# Side-chain swaps in a nanobody against a Catenulispora isomerase

The target is an isomerase from Catenulispora: MTYYADLTPYEFLPDTVPDGTELLNVGWLELGQEFPTGPTDPEFLTNLITLAADHVTAVTRGFHTCRLPHRFEDNFQFGAVYGSRLLFLGHAEIRVTAADGRCLAAPTLVVHYVRDHAYLPPDPFLEAVRAMRVAGR

The starting nanobody, numbered sequentially along its chain, is: QWQLVESGGGLVQAGGSLRLSCTASGFTFSDYFVGWYRQTAGNEREWVAFILIGGITLYADSVKGRFTISRDNAKNTVYLQMNSLKPEDTAVYYCAAYDYESNSLSWGQGTPVTVSS

Here is the predicted structure of the unmutated complex.
């Protein structure tokens, strides 16, 4: 996984950034880098999973993997259950528009980080996801 | 064009075992997530088991400990070993390959499994 601090300029796949868009990183975590932790409400996680199921972008051939400590050696790559579907995480991004108009990009692995590592995303991302404000629409 | 062909379904008594096979043509299983869904009449297809590119296996809670997914890359084939079968396992079983570039699944034709009590 490539590390970027939250709310810093997006750099991972620059050709995927629409002209005139300010795009910022959310949830690009890595072993040895601190990140905020805390509870998130169930509506946020439900909306985050819906975004990962139906509103992804910047799809890659490879997968980002979680390198953070786990109880199991396998590092749950990385499913999320969405009804009767198994979603696969780590090969795409969720892009949402914050209330101030800036766009935020998170890897789909952010679902795993929130659910299993208690990652607390920054307030602009929490709000944009609760609003289901998909970027580029 | 991708093709997936399932085999190995049939009628079995509760407590019995079956092994399903799925052979791919037009693509190489080792480059994709591959696995199994199942469907009962009047319901959506539900996921059963998947094997990922790195060999990590995922199982639905209803089948953990009873079903084992494996892959033979030389034969371009994925297997589902189903043990300790229950009447609730009665379904049409579909092989599925996940294309992460299109974020979509490709499906086989399905193979029926009936577990009698």
């Amino acid at each position: 996984m490539t590390y970027y601090a939250d709310l810093t300029p997006y750099e991972f796949l620059p050709d995927t950034v629409p002209d005139g868009t300010e795009l910022l990183n959310v949830g690009w975590l890595e072993l040895g880098q601190e990140f905020p932790t805390g509870p998130t409400d169930p509506e946020f996680l439900t909306n985050l999973i819906t975004l990962a199921a139906d509103h992804v972008t910047a799809v890659t051939r490879g997968f980002h993997t979680c390198r953070l400590p786990h109880r199991f050696e396998d590092n749950f790559q990385f499913g999320a259950v969405y009804g009767s579907r198994l979603l696969f995480l780590g090969h795409a991004e969720i892009r949402v528009t914050a209330a101030d108009g800036r766009c935020l990009a998170a890897p789909t692995l952010v679902v795993h980080y929130v659910r299993d590592h208690a990652y607390l995303p920054p307030d602009p991302f929490l709000e944009a996801v609760r609003a289901m404000r998909v970027a580029g629409r | 064009q991708w093709q997936l062909v399932e085999s190995g379904g049939g009628l079995v008594q509760a407590g019995g075992s079956l092994r399903l096979s799925c052979t791919a043509s037009g693509f190489t299983f080792s480059d994709y997530f591959v696995g199994w869904y199942r469907q009962t009449a009047g319901n959506e297809r539900e996921w059963v088991a998947f094997i990922l590119i790195g060999g990590i296996t995922l199982y639905a809670d209803s089948v953990k400990g009873r079903f084992t997914i494996s892959r033979d890359n030389a034969k371009n084939t994925v297997y589902l070993q189903m043990n300790s079968l229950k009447p609730e396992d009665t379904a049409v079983y579909y092989c599925a390959a996940y294309d992460y570039e299109s974020n979509s699944l490709s499906w086989g034709q399905g193979t029926p499994v009936t577990v009698s009590s």

All structures here are models, and the binding outcomes are predicted from them rather than measured.

## 1. F50Y

The binder's Phe50, in CDR2, rests against the target's strand residues Leu86 and Phe88. Due to F50Y, the predicted interaction is severely undermined. The mutant has no reliable placement, which suggests that this greasy patch cannot accommodate an added hydroxyl. The starting design remains the current lead.

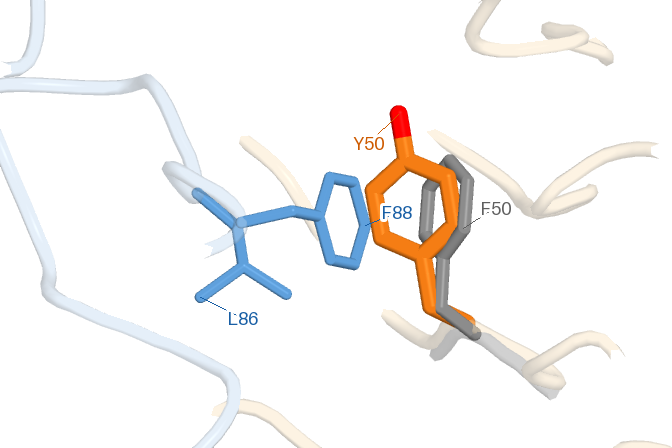
F50Y beside target Leu86 and Phe88, with the old side chain gray, the new one orange and target residues blue. The close-ups each come from a single predicted structure, whose polar contacts are dashed; the text goes by what most predictions agree on, which may be fewer bonds.

## 2. Y98I

In CDR3, Tyr98 lies against target Phe88 and His91 and hydrogen-bonds to the histidine. Carrying Y98I, the binder is predicted to bind far less readily. No convincing complex emerges, perhaps because a short, branched hydrocarbon supplies neither a flat ring nor a polar tip.

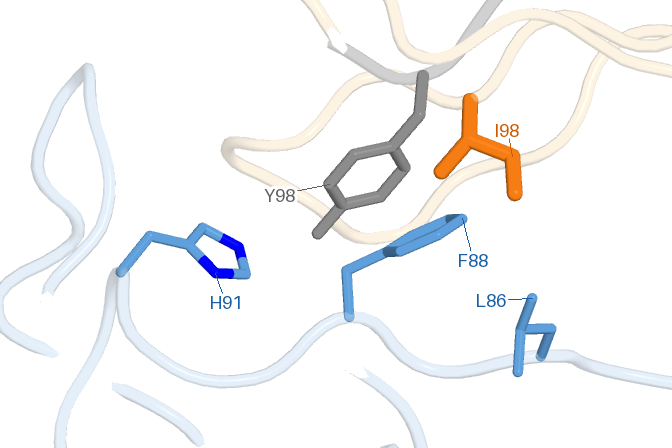
Y98I with target Leu86, Phe88 and His91.

## 3. F50T

This swap replaces the ring covering target Leu86 and Phe88 with a small, polar side chain. Introducing F50T is expected to lower binding. The binder's position becomes uncertain; presumably threonine offers too little surface to cover the two hydrophobic residues.

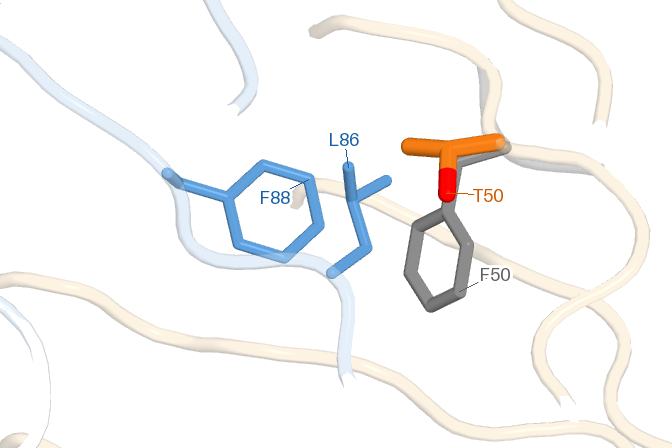
F50T laid onto the earlier design's pose, with target Leu86 and Phe88.

## 4. Y98N

Here an amide replaces the tyrosine that meets target Phe88 and His91. Y98N yields a binder predicted to grip less firmly than the current lead. The penalty is smaller than with isoleucine, so polarity may count for something, but there is no dependable geometry to check that against.

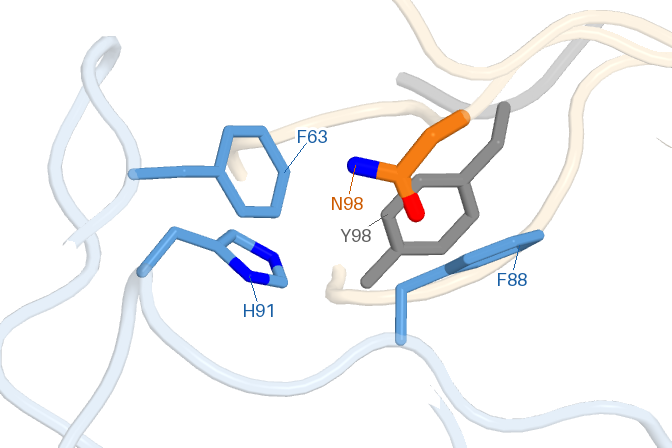
Y98N with target Phe63, Phe88 and His91.

## 5. N103Y

Asn103, further along CDR3, only grazes target Ala53, Val56 and His91. In the presence of N103Y, modelled binding appears enhanced. The tyrosine settles against target Val56 and His91 and hydrogen-bonds to the backbone of Ala52, in a helix. Its longer reach probably turns a loose edge into useful interface. This mutant becomes the current lead.

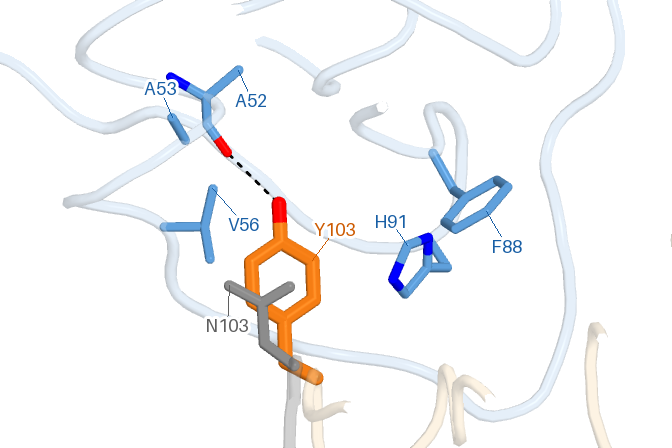
N103Y among target Ala52, Ala53, Val56 and His91.

## 6. Y98G

Glycine removes the whole side chain with which Tyr98 engages target Phe88 and His91. Due to Y98G, the computed interaction is badly weakened. The binder cannot be placed with confidence; a gap at the interface and a floppier CDR3 are both plausible causes.

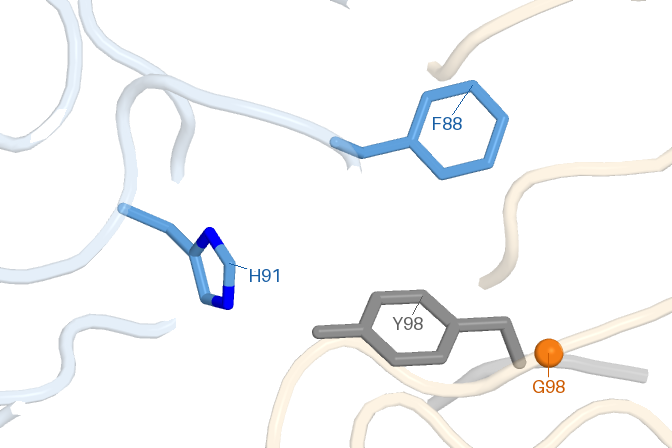
Y98G with target Phe88 and His91.

## 7. Y103H

Histidine now replaces Tyr103, which touches target Val56 and His91 and bonds to the Ala52 backbone. With Y103H, the binder is expected to bind less readily. The smaller ring contacts target Val59 and His91 but seems too short to reach Ala52. The hydrogen bond from binder Tyr98 to His91 also disappears. The current lead keeps Tyr103.

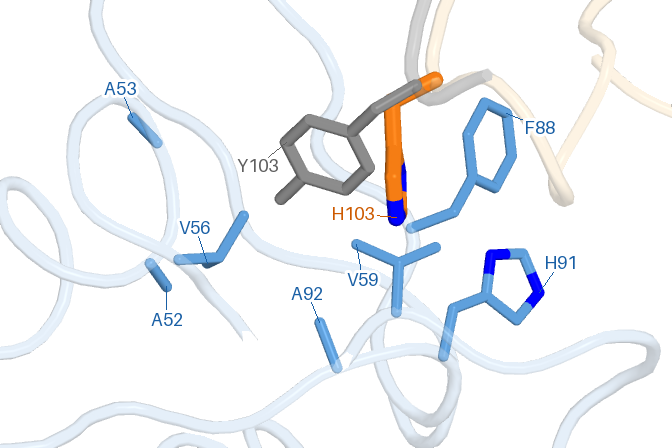
Y103H among target Ala52, Val56, Val59 and His91.

## 8. Y98M

A flexible, nonpolar chain takes the place of Tyr98 against target Phe88 and His91. Y98M gives a binder whose predicted grip is weaker than the current lead's. Methionine keeps only Phe88, and the binder shifts: its Asp31 gains a salt bridge to target Arg61, while its Arg45 loses a backbone hydrogen bond to target Ser84. Holding Phe88 and His91 together may help set the binder's orientation.

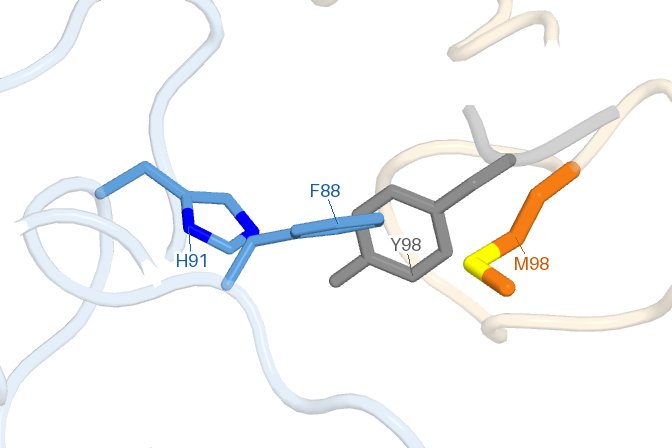
Y98M with target Phe88 and His91.

## 9. T57S

Thr57, in CDR2, makes a backbone hydrogen bond to target Asn75, and serine trims off its methyl group. Introducing T57S lowers predicted binding. Ser57 only brushes Asn75, and binder Trp47 loses touch with target Phe76. Threonine's branching may steady the local backbone, at least in this version of the binder.

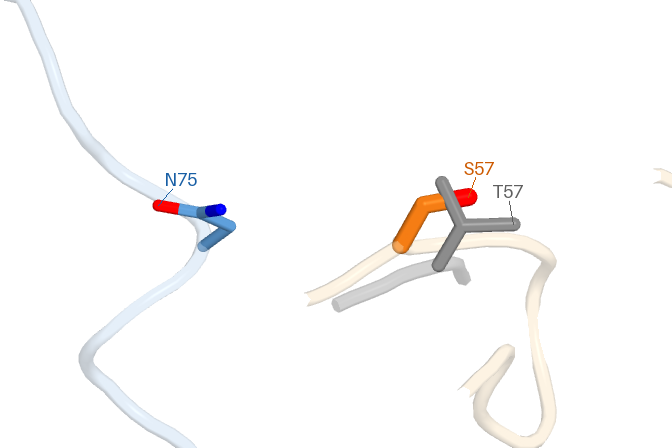
T57S beside target Asn75.

## 10. Y100A

Tyr100, in CDR3, leans on target Arg61, Phe63 and His91 and hydrogen-bonds to the Arg61 backbone. With Y100A present, computed binding appears stronger. Alanine gives up Arg61 yet still touches Phe63 and His91. The contacts alone do not explain the gain, though a bulky ring may fit awkwardly among these target loops. The swap joins N103Y in the current lead.

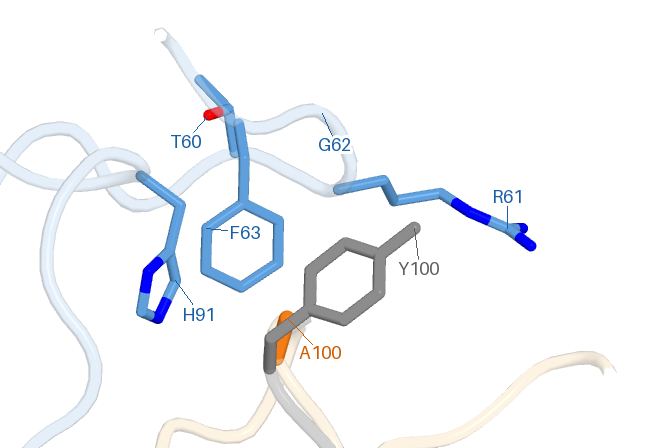
Y100A with target Arg61, Phe63 and His91.

## 11. I53D

Ile53, in the binder's CDR2, has no lasting contact with the target. Due to I53D, the modelled interaction is reinforced. Aspartate makes no steady contact either, although binder Tyr103 now also touches target Ala92. Any benefit is presumably indirect, perhaps through loop shape or a more water-friendly surface. The current lead takes up I53D as well.

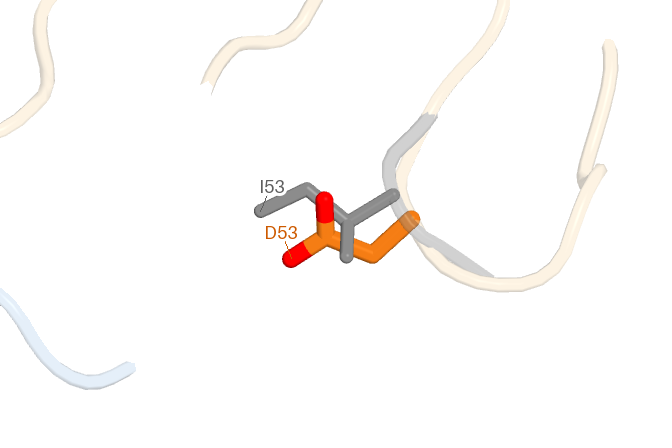
I53D, with no target residue near enough to draw.

## 12. F50L

Leucine keeps position 50 hydrophobic but removes the ring lying on target Leu86 and Phe88. Bearing F50L, the binder is predicted to engage the target much less readily. No trustworthy arrangement is found, suggesting that the patch needs phenylalanine's shape as well as its greasiness.

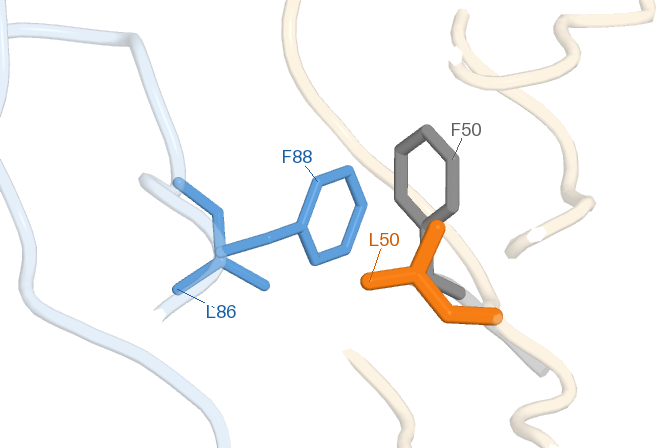
F50L with target Leu86 and Phe88.

## 13. T57S

Thr57 still bonds through its backbone to target Asn75, now in a binder carrying Ala100 and Asp53. Introducing T57S here leaves predicted binding essentially intact. Serine keeps that bond, and binder Ala100 gains a backbone hydrogen bond to target His91. The methyl's value apparently depends on the surrounding sequence. With no clear gain, threonine stays.

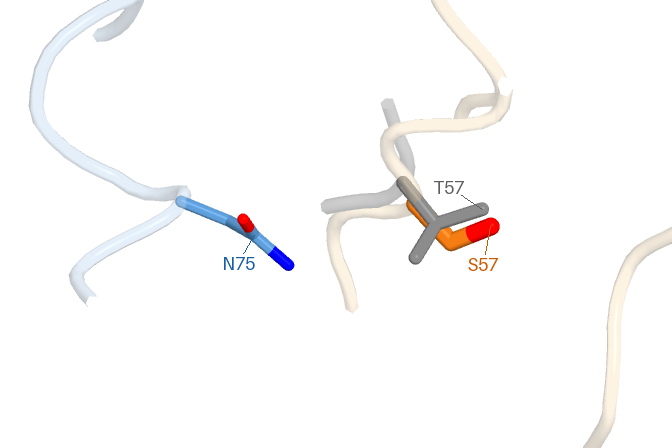
T57S next to target Asn75.

## 14. A100F

This swap puts a ring back where Ala100 touches target Phe63 and His91. A100F yields a binder expected to grip far less firmly than the current lead. Phenylalanine meets target Val59 and His91, but binder Glu101 loses its salt bridge to target Arg61, and binder Tyr103 its bond to target Ala52. The bulk probably displaces these neighbours, without the hydroxyl that let tyrosine partly compensate.

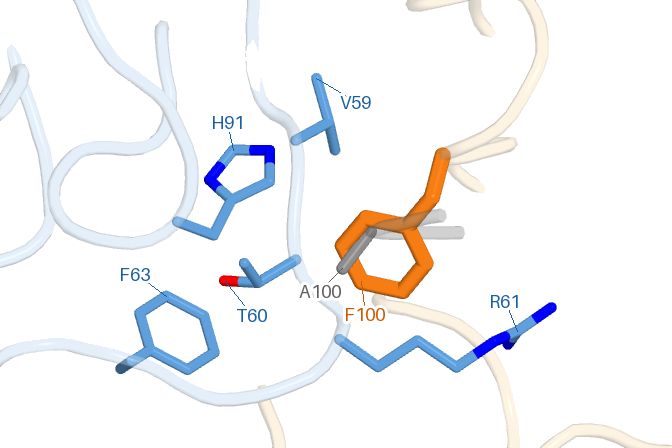
A100F among target Val59, Arg61, Phe63 and His91.

## 15. F50W

Tryptophan enlarges the ring that Phe50 presents to target Leu86 and Phe88. In the presence of F50W, modelled binding appears sharply diminished. Both contacts survive, but the framework suffers: Tyr37 loses its hydrogen bond to the target's Leu86 backbone, while Glu44 and Trp47 part from target Ser84 and Val81, respectively. The indole likely props the surfaces apart.

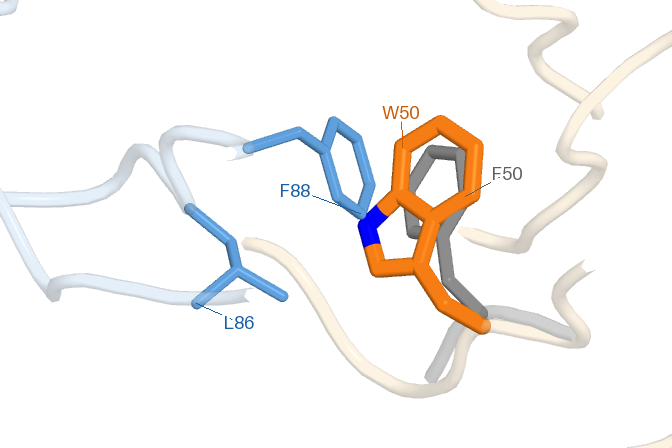
F50W with target Leu86 and Phe88.

## What this target wants

The best design carries I53D+Y100A+N103Y and is predicted to bind far better than the start, with a confidently modelled interface: QWQLVESGGGLVQAGGSLRLSCTASGFTFSDYFVGWYRQTAGNEREWVAFILDGGITLYADSVKGRFTISRDNAKNTVYLQMNSLKPEDTAVYYCAAYDAESYSLSWGQGTPVTVSS

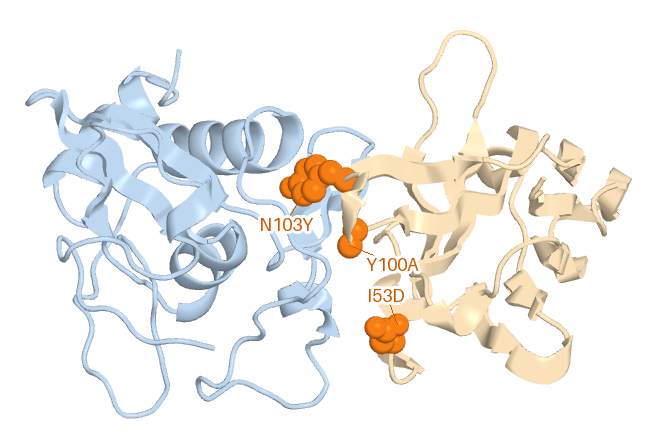
The final complex, with the target pale blue, the binder pale orange and the side chains changed by I53D+Y100A+N103Y as orange spheres.

The predictions favor an aromatic core on the binder: Phe50 over target Leu86 and Phe88, and Tyr98 spanning target Phe88 and His91. Every replacement tried at either position does worse. Around them, binder Phe33, Leu52 and Leu58 add hydrophobic cover, while framework Tyr37 hydrogen-bonds to target Leu86, and Glu44, Arg45 and Trp47 to target Ser84, although no swap tests these directly.

In CDR3, the models prefer a small residue at 100, room for Glu101 to pair with target Arg61, and a tyrosine at 103 that reaches the target's Ala52 backbone. In CDR2, aspartate beats isoleucine at 53, and threonine is the safer choice at 57. The predictions argue against resizing or hydroxylating Phe50, giving up Tyr98, shortening Tyr103 or putting a bulky ring at 100.